Substitutions in an antibody Fv against a Cro/Cl family regulator

The target is a Cro/Cl family transcriptional regulator from Nevskiales, possibly a single domain of it: MIKSQLAIRMAERRIKIIDVVRATDIDRSTVTKLYHDKLKHLDLGALHKLCLLFGCNVEGIIRFETDEKGKGDDNA

The starting Fv, numbered sequentially along each chain, is: VH: QVQLVQSGAEVKKPGASVKVSCKASGYTITDSMISWVRQAPGQGLEWMGVIRKDGSTEYAQKLQGRVTMTTDTSTSTAYMELRSLRSDDTAVYYCARRYVFYFDVWGQGTTVTVSS VL: DIQMTQSPSSLSASVGDRVTITCRASEDLLHELSWYQQKPGKAPKLLIYAASNLQTGVPSRFSGSGSGTDFTLTISSLQPEDFATYYCQQAWGGWTFGQGTKLEIK

This is the structural model for those sequences.
Amino acid sequence: MIKSQLAIRMAERRIKIIDVVRATDIDRSTVTKLYHDKLKHLDLGALHKLCLLFGCNVEGIIRFETDEKGKGDDNA
Amino acid sequence: QVQLVQSGAEVKKPGASVKVSCKASGYTITDSMISWVRQAPGQGLEWMGVIRKDGSTEYAQKLQGRVTMTTDTSTSTAYMELRSLRSDDTAVYYCARRYVFYFDVWGQGTTVTVSS
Amino acid sequence: DIQMTQSPSSLSASVGDRVTITCRASEDLLHELSWYQQKPGKAPKLLIYAASNLQTGVPSRFSGSGSGTDFTLTISSLQPEDFATYYCQQAWGGWTFGQGTKLEIK
């Protein structure tokens, strides 16, 4: 499944959701849902901005995890 | 082509105000953040502030209280107003499109001269 | 505010020379450092973003390197059109530009 890493990146820098919104101009609802691993659709422009902000590749923001039963909440 | 086109040169007296416009073409100005940067004659670049997509602003501390940045969606134009002008406000004023932490598109600049 | 110091403030060089300009920050910027070129009477032009990424349309003779507090802009073989002033810029804490490096023809 695909799992958000945004909360981890934000914790490493000690920044809040509003700081990400202000830096990237991504809609607050989108950042909030991604932070809580509840986003269904992420456009590539938003993903690009997040990778720039955190200085990471795509796997730093969203990550494929091996299939283990437990967190089956994919709102795709 | 994405372009930012600014209003023409201005000559002002101390104490007056100036309002510089920055019209976007090739994209909609409210789809991005616009920053303003100025450059005094023979000097470096000085960031003045930003207006974000949601209309929120952040200004350089030294200009707080004297500057206002706005946008007009219907004309795809950003504005910067600087009040209570002083001679050391003489500069070229640039608008620039912000992308996260850098400026990828710049206006041609507007010369503002403040002299008595 | 984060202080940005460029070195040198000016230099003279000949066409074909390798040129190196440095930018030092008073705080760790990670990768949030960009380089701009400005010719007289013209607006600045983005060359390098995020320390080392070449902007589209910028010649490959330009390169950026560094992270943290020390950053370098390199022009591998100087061309006549490269005589300009170069600025670094950070956005980690506030928004500041270096004081500029004027590159002149020798």

All structures and effects on binding described here are inferred by computation, not measured.

The first candidate is heavy Tyr102→Leu in CDR-H3, where the tyrosine rests against target Leu52. Computed binding goes down, and the starting design remains the parent sequence. The leucine finds no lasting contact with the target, so although its chemistry suits a hydrophobic partner, it probably lacks the reach of the ring.

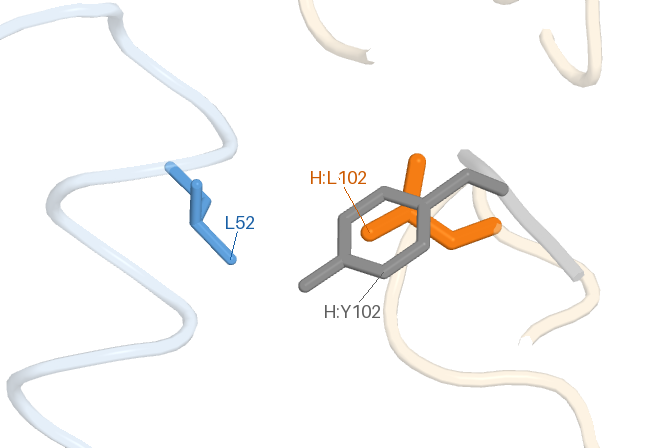
Heavy Tyr102→Leu beside target Leu52, with the old side chain in gray, the new one in orange and the target in blue. Here and below, any dashes link polar atoms that lie close in one sampled model; the text goes by what most predictions agree on, which may be fewer bonds.

Heavy Tyr99→Val alters a CDR-H3 residue that hydrogen-bonds to target His48 and lies across target His48, Lys49 and Leu52. The calculation strongly disfavors it. The Fv can no longer be placed reliably on the target, so there are no new contacts to read. Presumably a short, branched side chain replaces neither the broad ring nor its hydrogen bond.

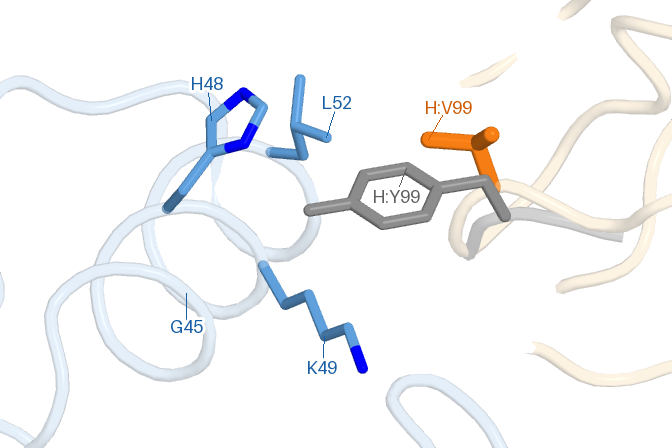
Heavy Tyr99→Val with target Gly45, His48, Lys49 and Leu52.

In CDR-H2, heavy Arg52→Ser replaces an arginine that leans on target Arg22 and hydrogen-bonds to its backbone, bringing like charges close together. The substitution is predicted to be harmless but no improvement, and it is not kept. Serine only grazes target Asp25. Relief from charge repulsion may roughly pay for the lost contacts.

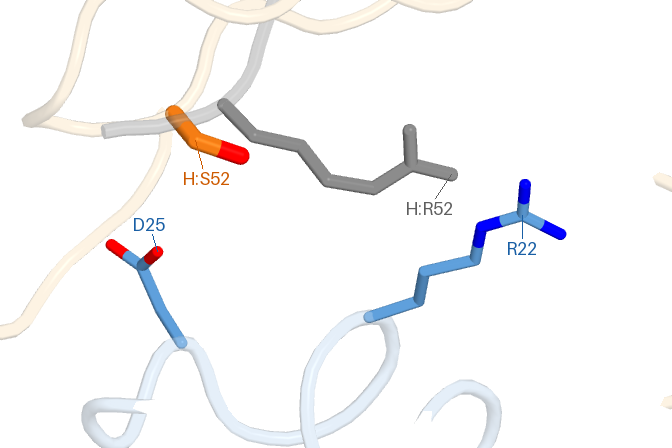
Heavy Arg52→Ser with target Arg22 and Asp25.

Heavy Arg52→Thr puts a small, branched hydroxyl side chain in place of that same partner of target Arg22. Computed binding is essentially unchanged, and the parent sequence stands. Like serine, threonine makes only glancing contact with target Asp25, which suggests that the arginine's net contribution is small.

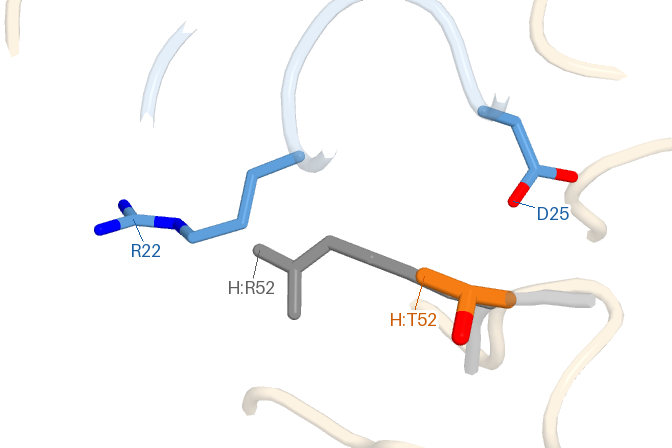
Heavy Arg52→Thr near target Arg22 and Asp25.

Heavy Tyr99→Asp brings a negative charge to the position where the ring covers target His48, Lys49 and Leu52. This candidate is predicted to be severely damaging, and it yields no trustworthy model of the complex. A carboxylate might in principle pair with the lysine or histidine. Taken together with valine, however, the result suggests that this surface needs the tyrosine's size and shape, for which charge is no substitute.

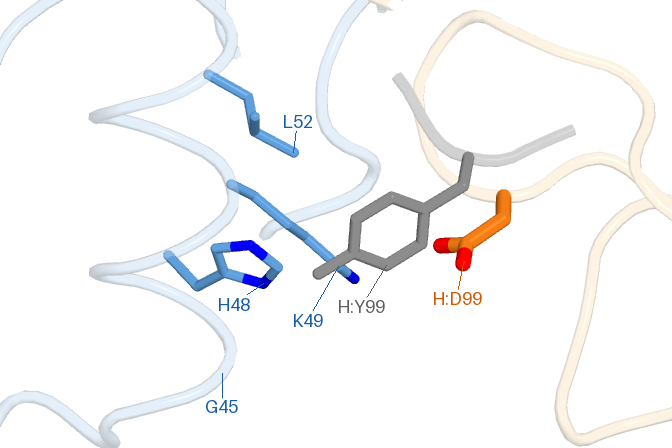
Heavy Tyr99→Asp with target Gly45, His48, Lys49 and Leu52.

Light Ala50→Ile enlarges a CDR-L2 residue that just brushes target Leu52. It underperforms in silico and is dropped. Isoleucine does pack against that leucine, but light His31 loses its hydrogen bonds to the backbone of target Leu52 and Gly55, along with its packing on the glycine. The added bulk seems to buy a local contact at the expense of a more valuable arrangement nearby.

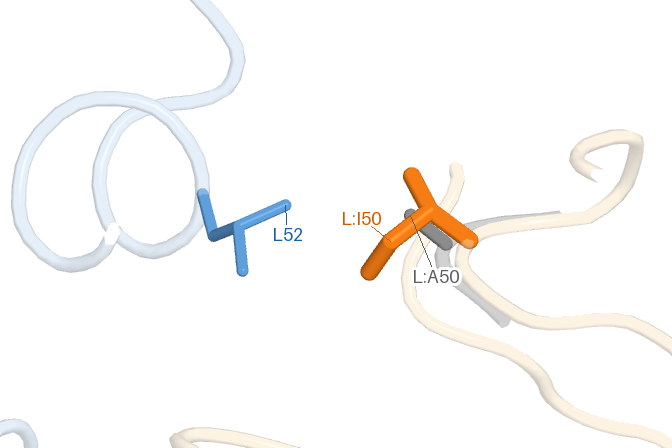
Light Ala50→Ile beside target Leu52.

Heavy Asp54→Leu exchanges an acid for a hydrophobic residue at a CDR-H2 position with no persistent target contact. It is predicted to be helpful and enters the parent sequence. The leucine has no steady partner either, so the contacts do not explain the gain. One possibility is that removing a negative charge suits a loop that faces target Asp25 and Asp27.

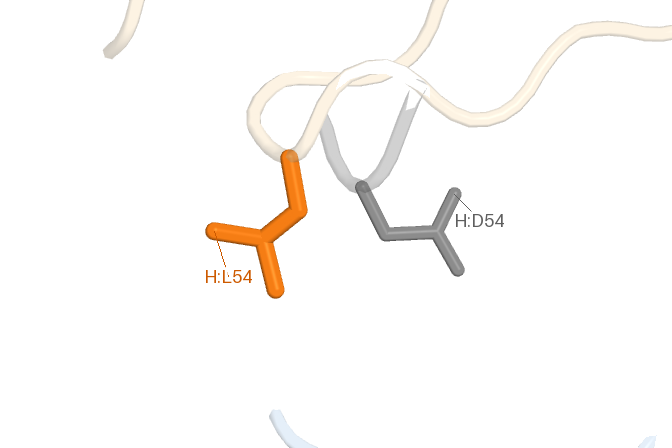
Heavy Asp54→Leu, with no target residue near enough to be drawn.

On this new background comes heavy Tyr102→Leu, again replacing a ring that sits on target Leu52. The calculation disfavors it, and tyrosine stays. This time the leucine keeps the contact, heavy Phe101 also meets target Leu52, and light Trp92 reaches target Leu53. These added contacts do not account for the decline; the aromatic ring may simply fit better here.

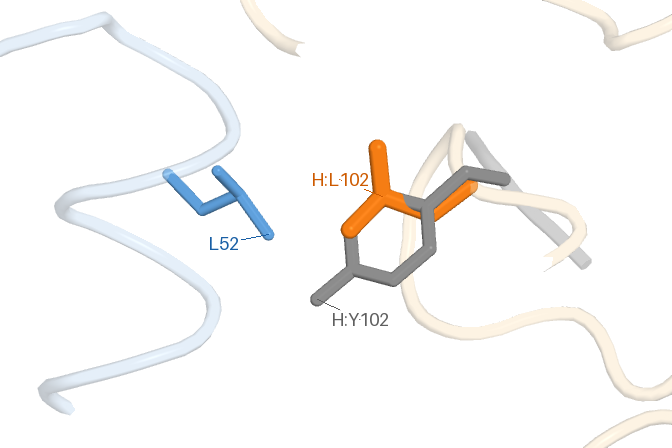
Heavy Tyr102→Leu with target Leu52.

Heavy Arg52→Tyr places an aromatic ring where the arginine now touches target Arg22 and Asp25 and hydrogen-bonds to the backbone of the former. Computed binding goes down sharply, and no dependable binding geometry emerges. Since serine and threonine are tolerated, loss of the arginine is an unlikely cause. More probably, a rigid ring cannot fit where a flexible chain can.

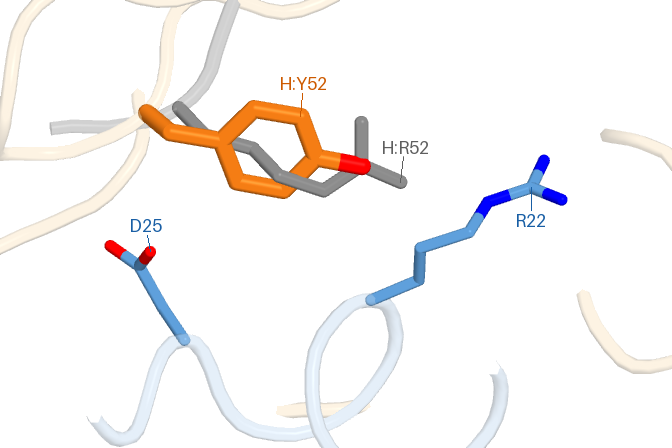
Heavy Arg52→Tyr with target Arg22 and Asp25.

The next candidate is light Glu32→Leu in CDR-L1. The glutamate forms a salt bridge with target Arg13 in the starting model, but in the current parent sequence it only skims target Leu53. The substitution outperforms in silico and is carried forward with heavy Leu54. The new leucine lightly touches target Leu52 and Leu53, and heavy Phe101 settles against target Leu52, while heavy Lys53 loses a salt bridge to target Asp27. A nonpolar residue probably suits the edge of this leucine patch better than a carboxylate, which is costly to shield from water.

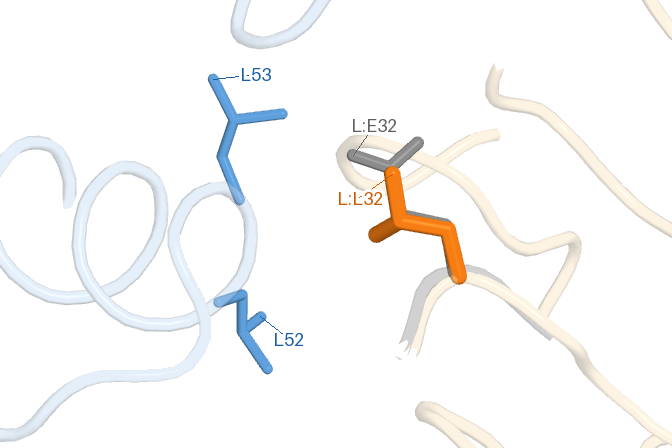
Light Glu32→Leu beside target Leu52 and Leu53.

Heavy Glu58→Pro changes the CDR-H2 residue that forms a salt bridge with target Arg22. It is predicted to be very harmful. Proline makes no stable target contact, and the effects spread. Heavy Arg52 comes off target Asp25, heavy Lys53 loses a hydrogen bond to that residue's backbone, and light His31 loses its bond to the backbone of target Gly55. A new salt bridge from heavy Arg98 to target Asp25 does not compensate. The lost ion pair is a likely cause, perhaps compounded by proline distorting the strand.

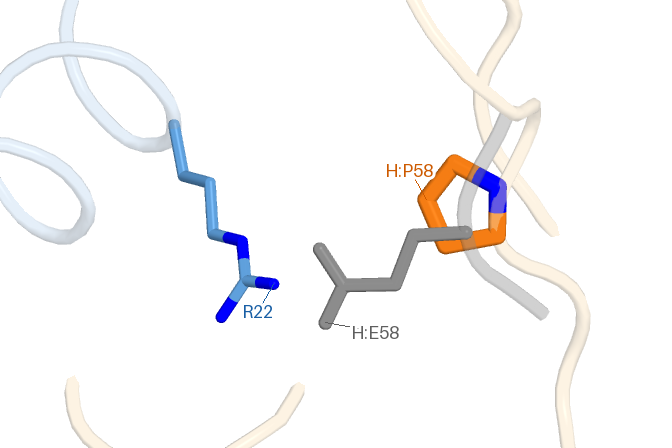
Heavy Glu58→Pro with target Arg22.

Light Leu30→Ile moves the branch point of a CDR-L1 side chain lying against target Arg13. The calculation shows no real preference, so leucine is retained. Isoleucine meets the same arginine, suggesting that this contact is not sensitive to the exact shape of the aliphatic group.

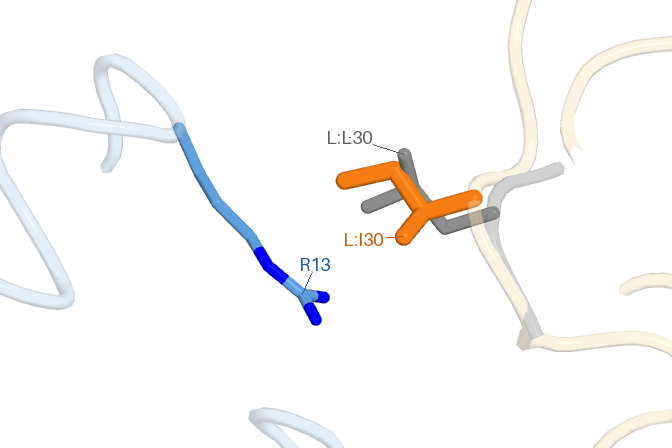
Light Leu30→Ile beside target Arg13.

With heavy Glu58→Trp, a large aromatic replaces the acid paired with target Arg22. This candidate underperforms badly in silico. Tryptophan finds no steady partner, and heavy Arg52 trades its hydrogen bond to the backbone of target Arg22 for a salt bridge with target Asp25. That residues as different as proline and tryptophan both fare poorly points to a role for the glutamate, possibly in offsetting the local positive charge and positioning heavy Arg52.

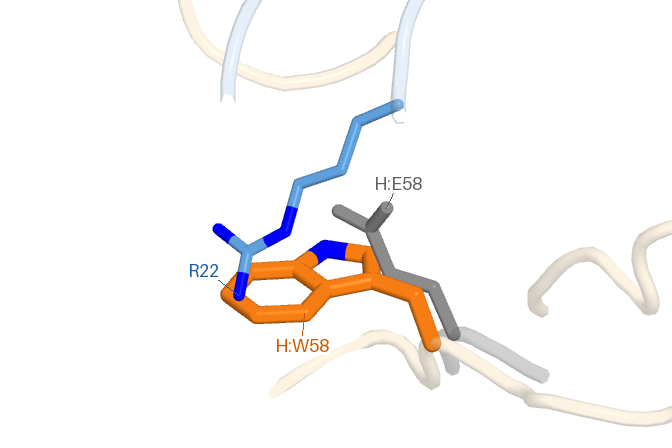
Heavy Glu58→Trp with target Arg22.

Heavy Arg52→Asn substitutes a neutral amide for the arginine, which contacts target Arg22 and Asp25, bonding to the backbone of the former while sitting near its charge. The change is predicted to be tolerated, without benefit, and is not adopted. Asparagine scarcely reaches target Asp25, and heavy Lys53 regains its salt bridge to target Asp27. As with serine and threonine, lost contacts and reduced repulsion appear to cancel.

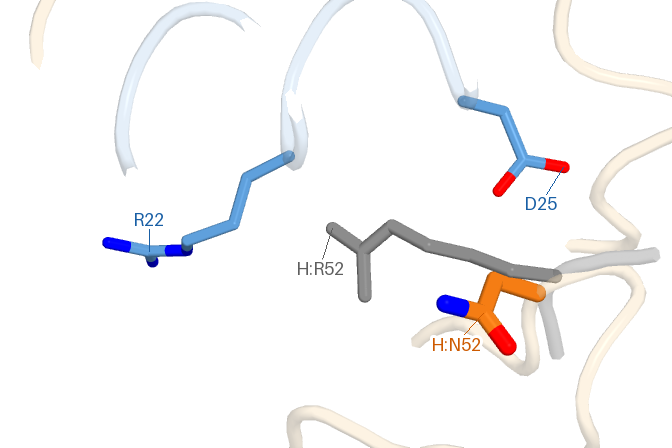
Heavy Arg52→Asn near target Arg22 and Asp25.

Heavy Leu54→Pro acts on the leucine introduced earlier, which now makes marginal contact with target Asp27. Computed binding goes down, so leucine stays. Proline has no regular contact with the target, and neighboring heavy Lys53 loses its packing and backbone hydrogen bonds with target Asp25, forming a salt bridge to it instead. Proline's restricted backbone probably reshapes the turn that presents the lysine.

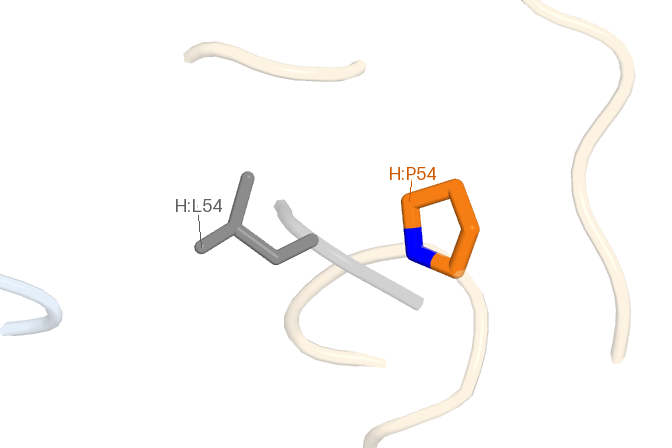
Heavy Leu54→Pro, with the old binder superimposed on the new pose and no target residue close enough to draw.

Light His31→Ile replaces a CDR-L1 histidine that hydrogen-bonds to the backbone of target Leu52, Leu53 and Gly55 and nestles against target Phe54 and Gly55. It is heavily disfavored by the calculation. Isoleucine retains only the packing on the glycine. Light Leu32 closes on target Leu53, but heavy Val100 leaves it, and heavy Lys53 loses a hydrogen bond to the backbone of target Asp25. The end of this target helix likely exposes backbone groups that an imidazole can satisfy and a hydrocarbon cannot.

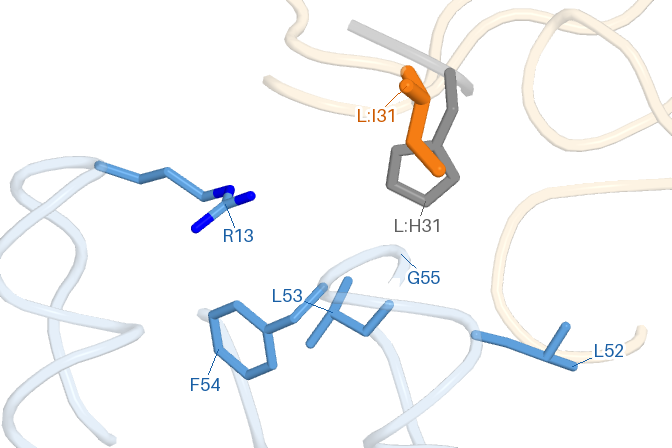
Light His31→Ile with target Arg13, Leu52, Leu53, Phe54 and Gly55.

In CDR-L3, light Trp92→Gly removes a side chain that lies on target Arg13 and Ile15. This is predicted to be advantageous, and it joins the parent sequence. Glycine makes no sustained contact. Heavy Lys53 recovers its salt bridge to target Asp27, and target Arg22 is no longer close to the charge of heavy Arg52, although it also loses its salt bridge with heavy Glu58. The contacts give no clear explanation, but removing the bulky indole may let the Fv seat itself more comfortably.

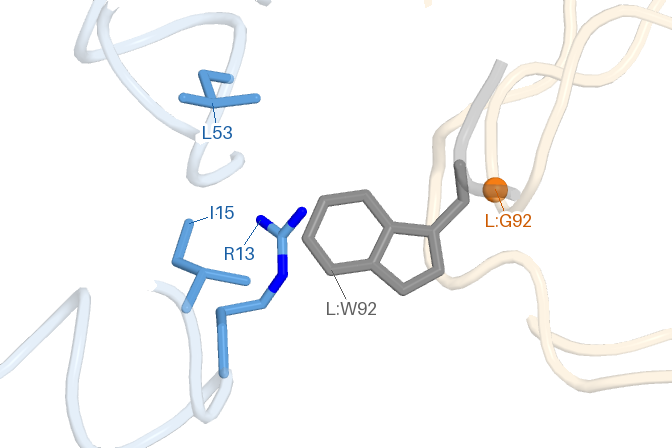
Light Trp92→Gly with target Arg13, Ile15 and Leu53.

Heavy Tyr102→Leu is now made with light Leu32 and Gly92 in place, the tyrosine still resting on target Leu52. Computed binding holds about level, and the parent sequence is kept. Leucine only brushes target Leu52. Target Arg22 again pairs with heavy Glu58 and approaches the charge of heavy Arg52, while heavy Arg98 loses a hydrogen bond to the backbone of target Ala23. The ring seems to matter less in this background than in the earlier ones, though the contacts do not show why.

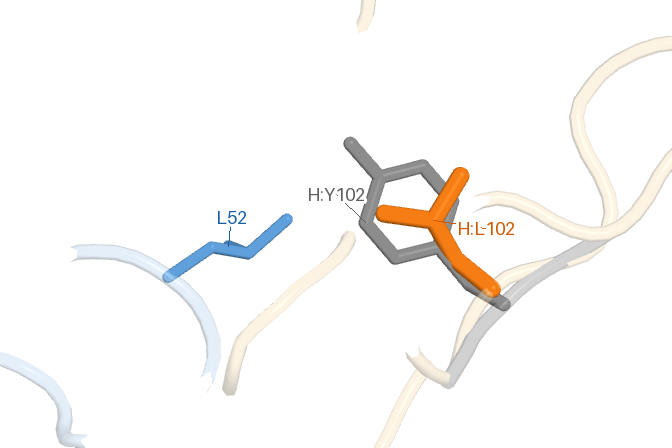
Heavy Tyr102→Leu next to target Leu52.

The best design overall carries heavy Asp54→Leu, light Glu32→Leu and light Trp92→Gly. It far outperforms the starting Fv in silico, and its interface is modelled with confidence. Its sequence is: VH: QVQLVQSGAEVKKPGASVKVSCKASGYTITDSMISWVRQAPGQGLEWMGVIRKLGSTEYAQKLQGRVTMTTDTSTSTAYMELRSLRSDDTAVYYCARRYVFYFDVWGQGTTVTVSS VL: DIQMTQSPSSLSASVGDRVTITCRASEDLLHLLSWYQQKPGKAPKLLIYAASNLQTGVPSRFSGSGSGTDFTLTISSLQPEDFATYYCQQAGGGWTFGQGTKLEIK

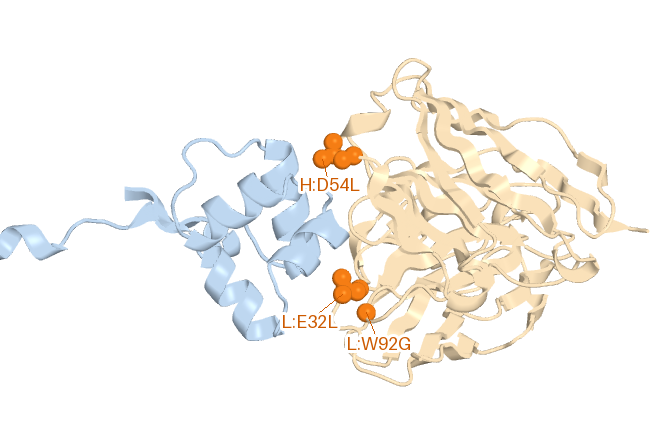
The whole final complex, with the target in pale blue, the binder in pale orange and the side chains that differ from the start as orange spheres.

The predictions favor a binder that covers the target helix from His48 to Leu53 with aromatic and aliphatic side chains. Heavy Tyr99 is central, supplying both a ring and a hydrogen bond. Heavy Val100 covers target Lys49 and Leu53, while heavy Phe101, heavy Tyr102 and light Tyr49 surround target Leu52. Tyrosine is the safer choice at heavy 102, where leucine at best matches it. At the end of the helix, the favored partner is light His31, which hydrogen-bonds to the target backbone.

Along target Arg22 to Asp27, the predictions favor polar partners. Heavy Lys53 engages the aspartates, heavy Arg98 bonds to the backbone of target Arg22 and Ala23, and heavy Met33 adds packing on target Asp25. Glutamate is preferred at heavy 58, even though its salt bridge is absent from the final model, and heavy 52 accepts either arginine or a small polar residue.

The computed gains all come at the margins, where leucine replaces an acid at heavy 54 and light 32 and glycine replaces the tryptophan at light 92. The predictions argue against valine or aspartate at heavy 99, a hydrocarbon at light 31, extra bulk at light 50, large rings at heavy 52 or 58, and proline at heavy 54 or 58.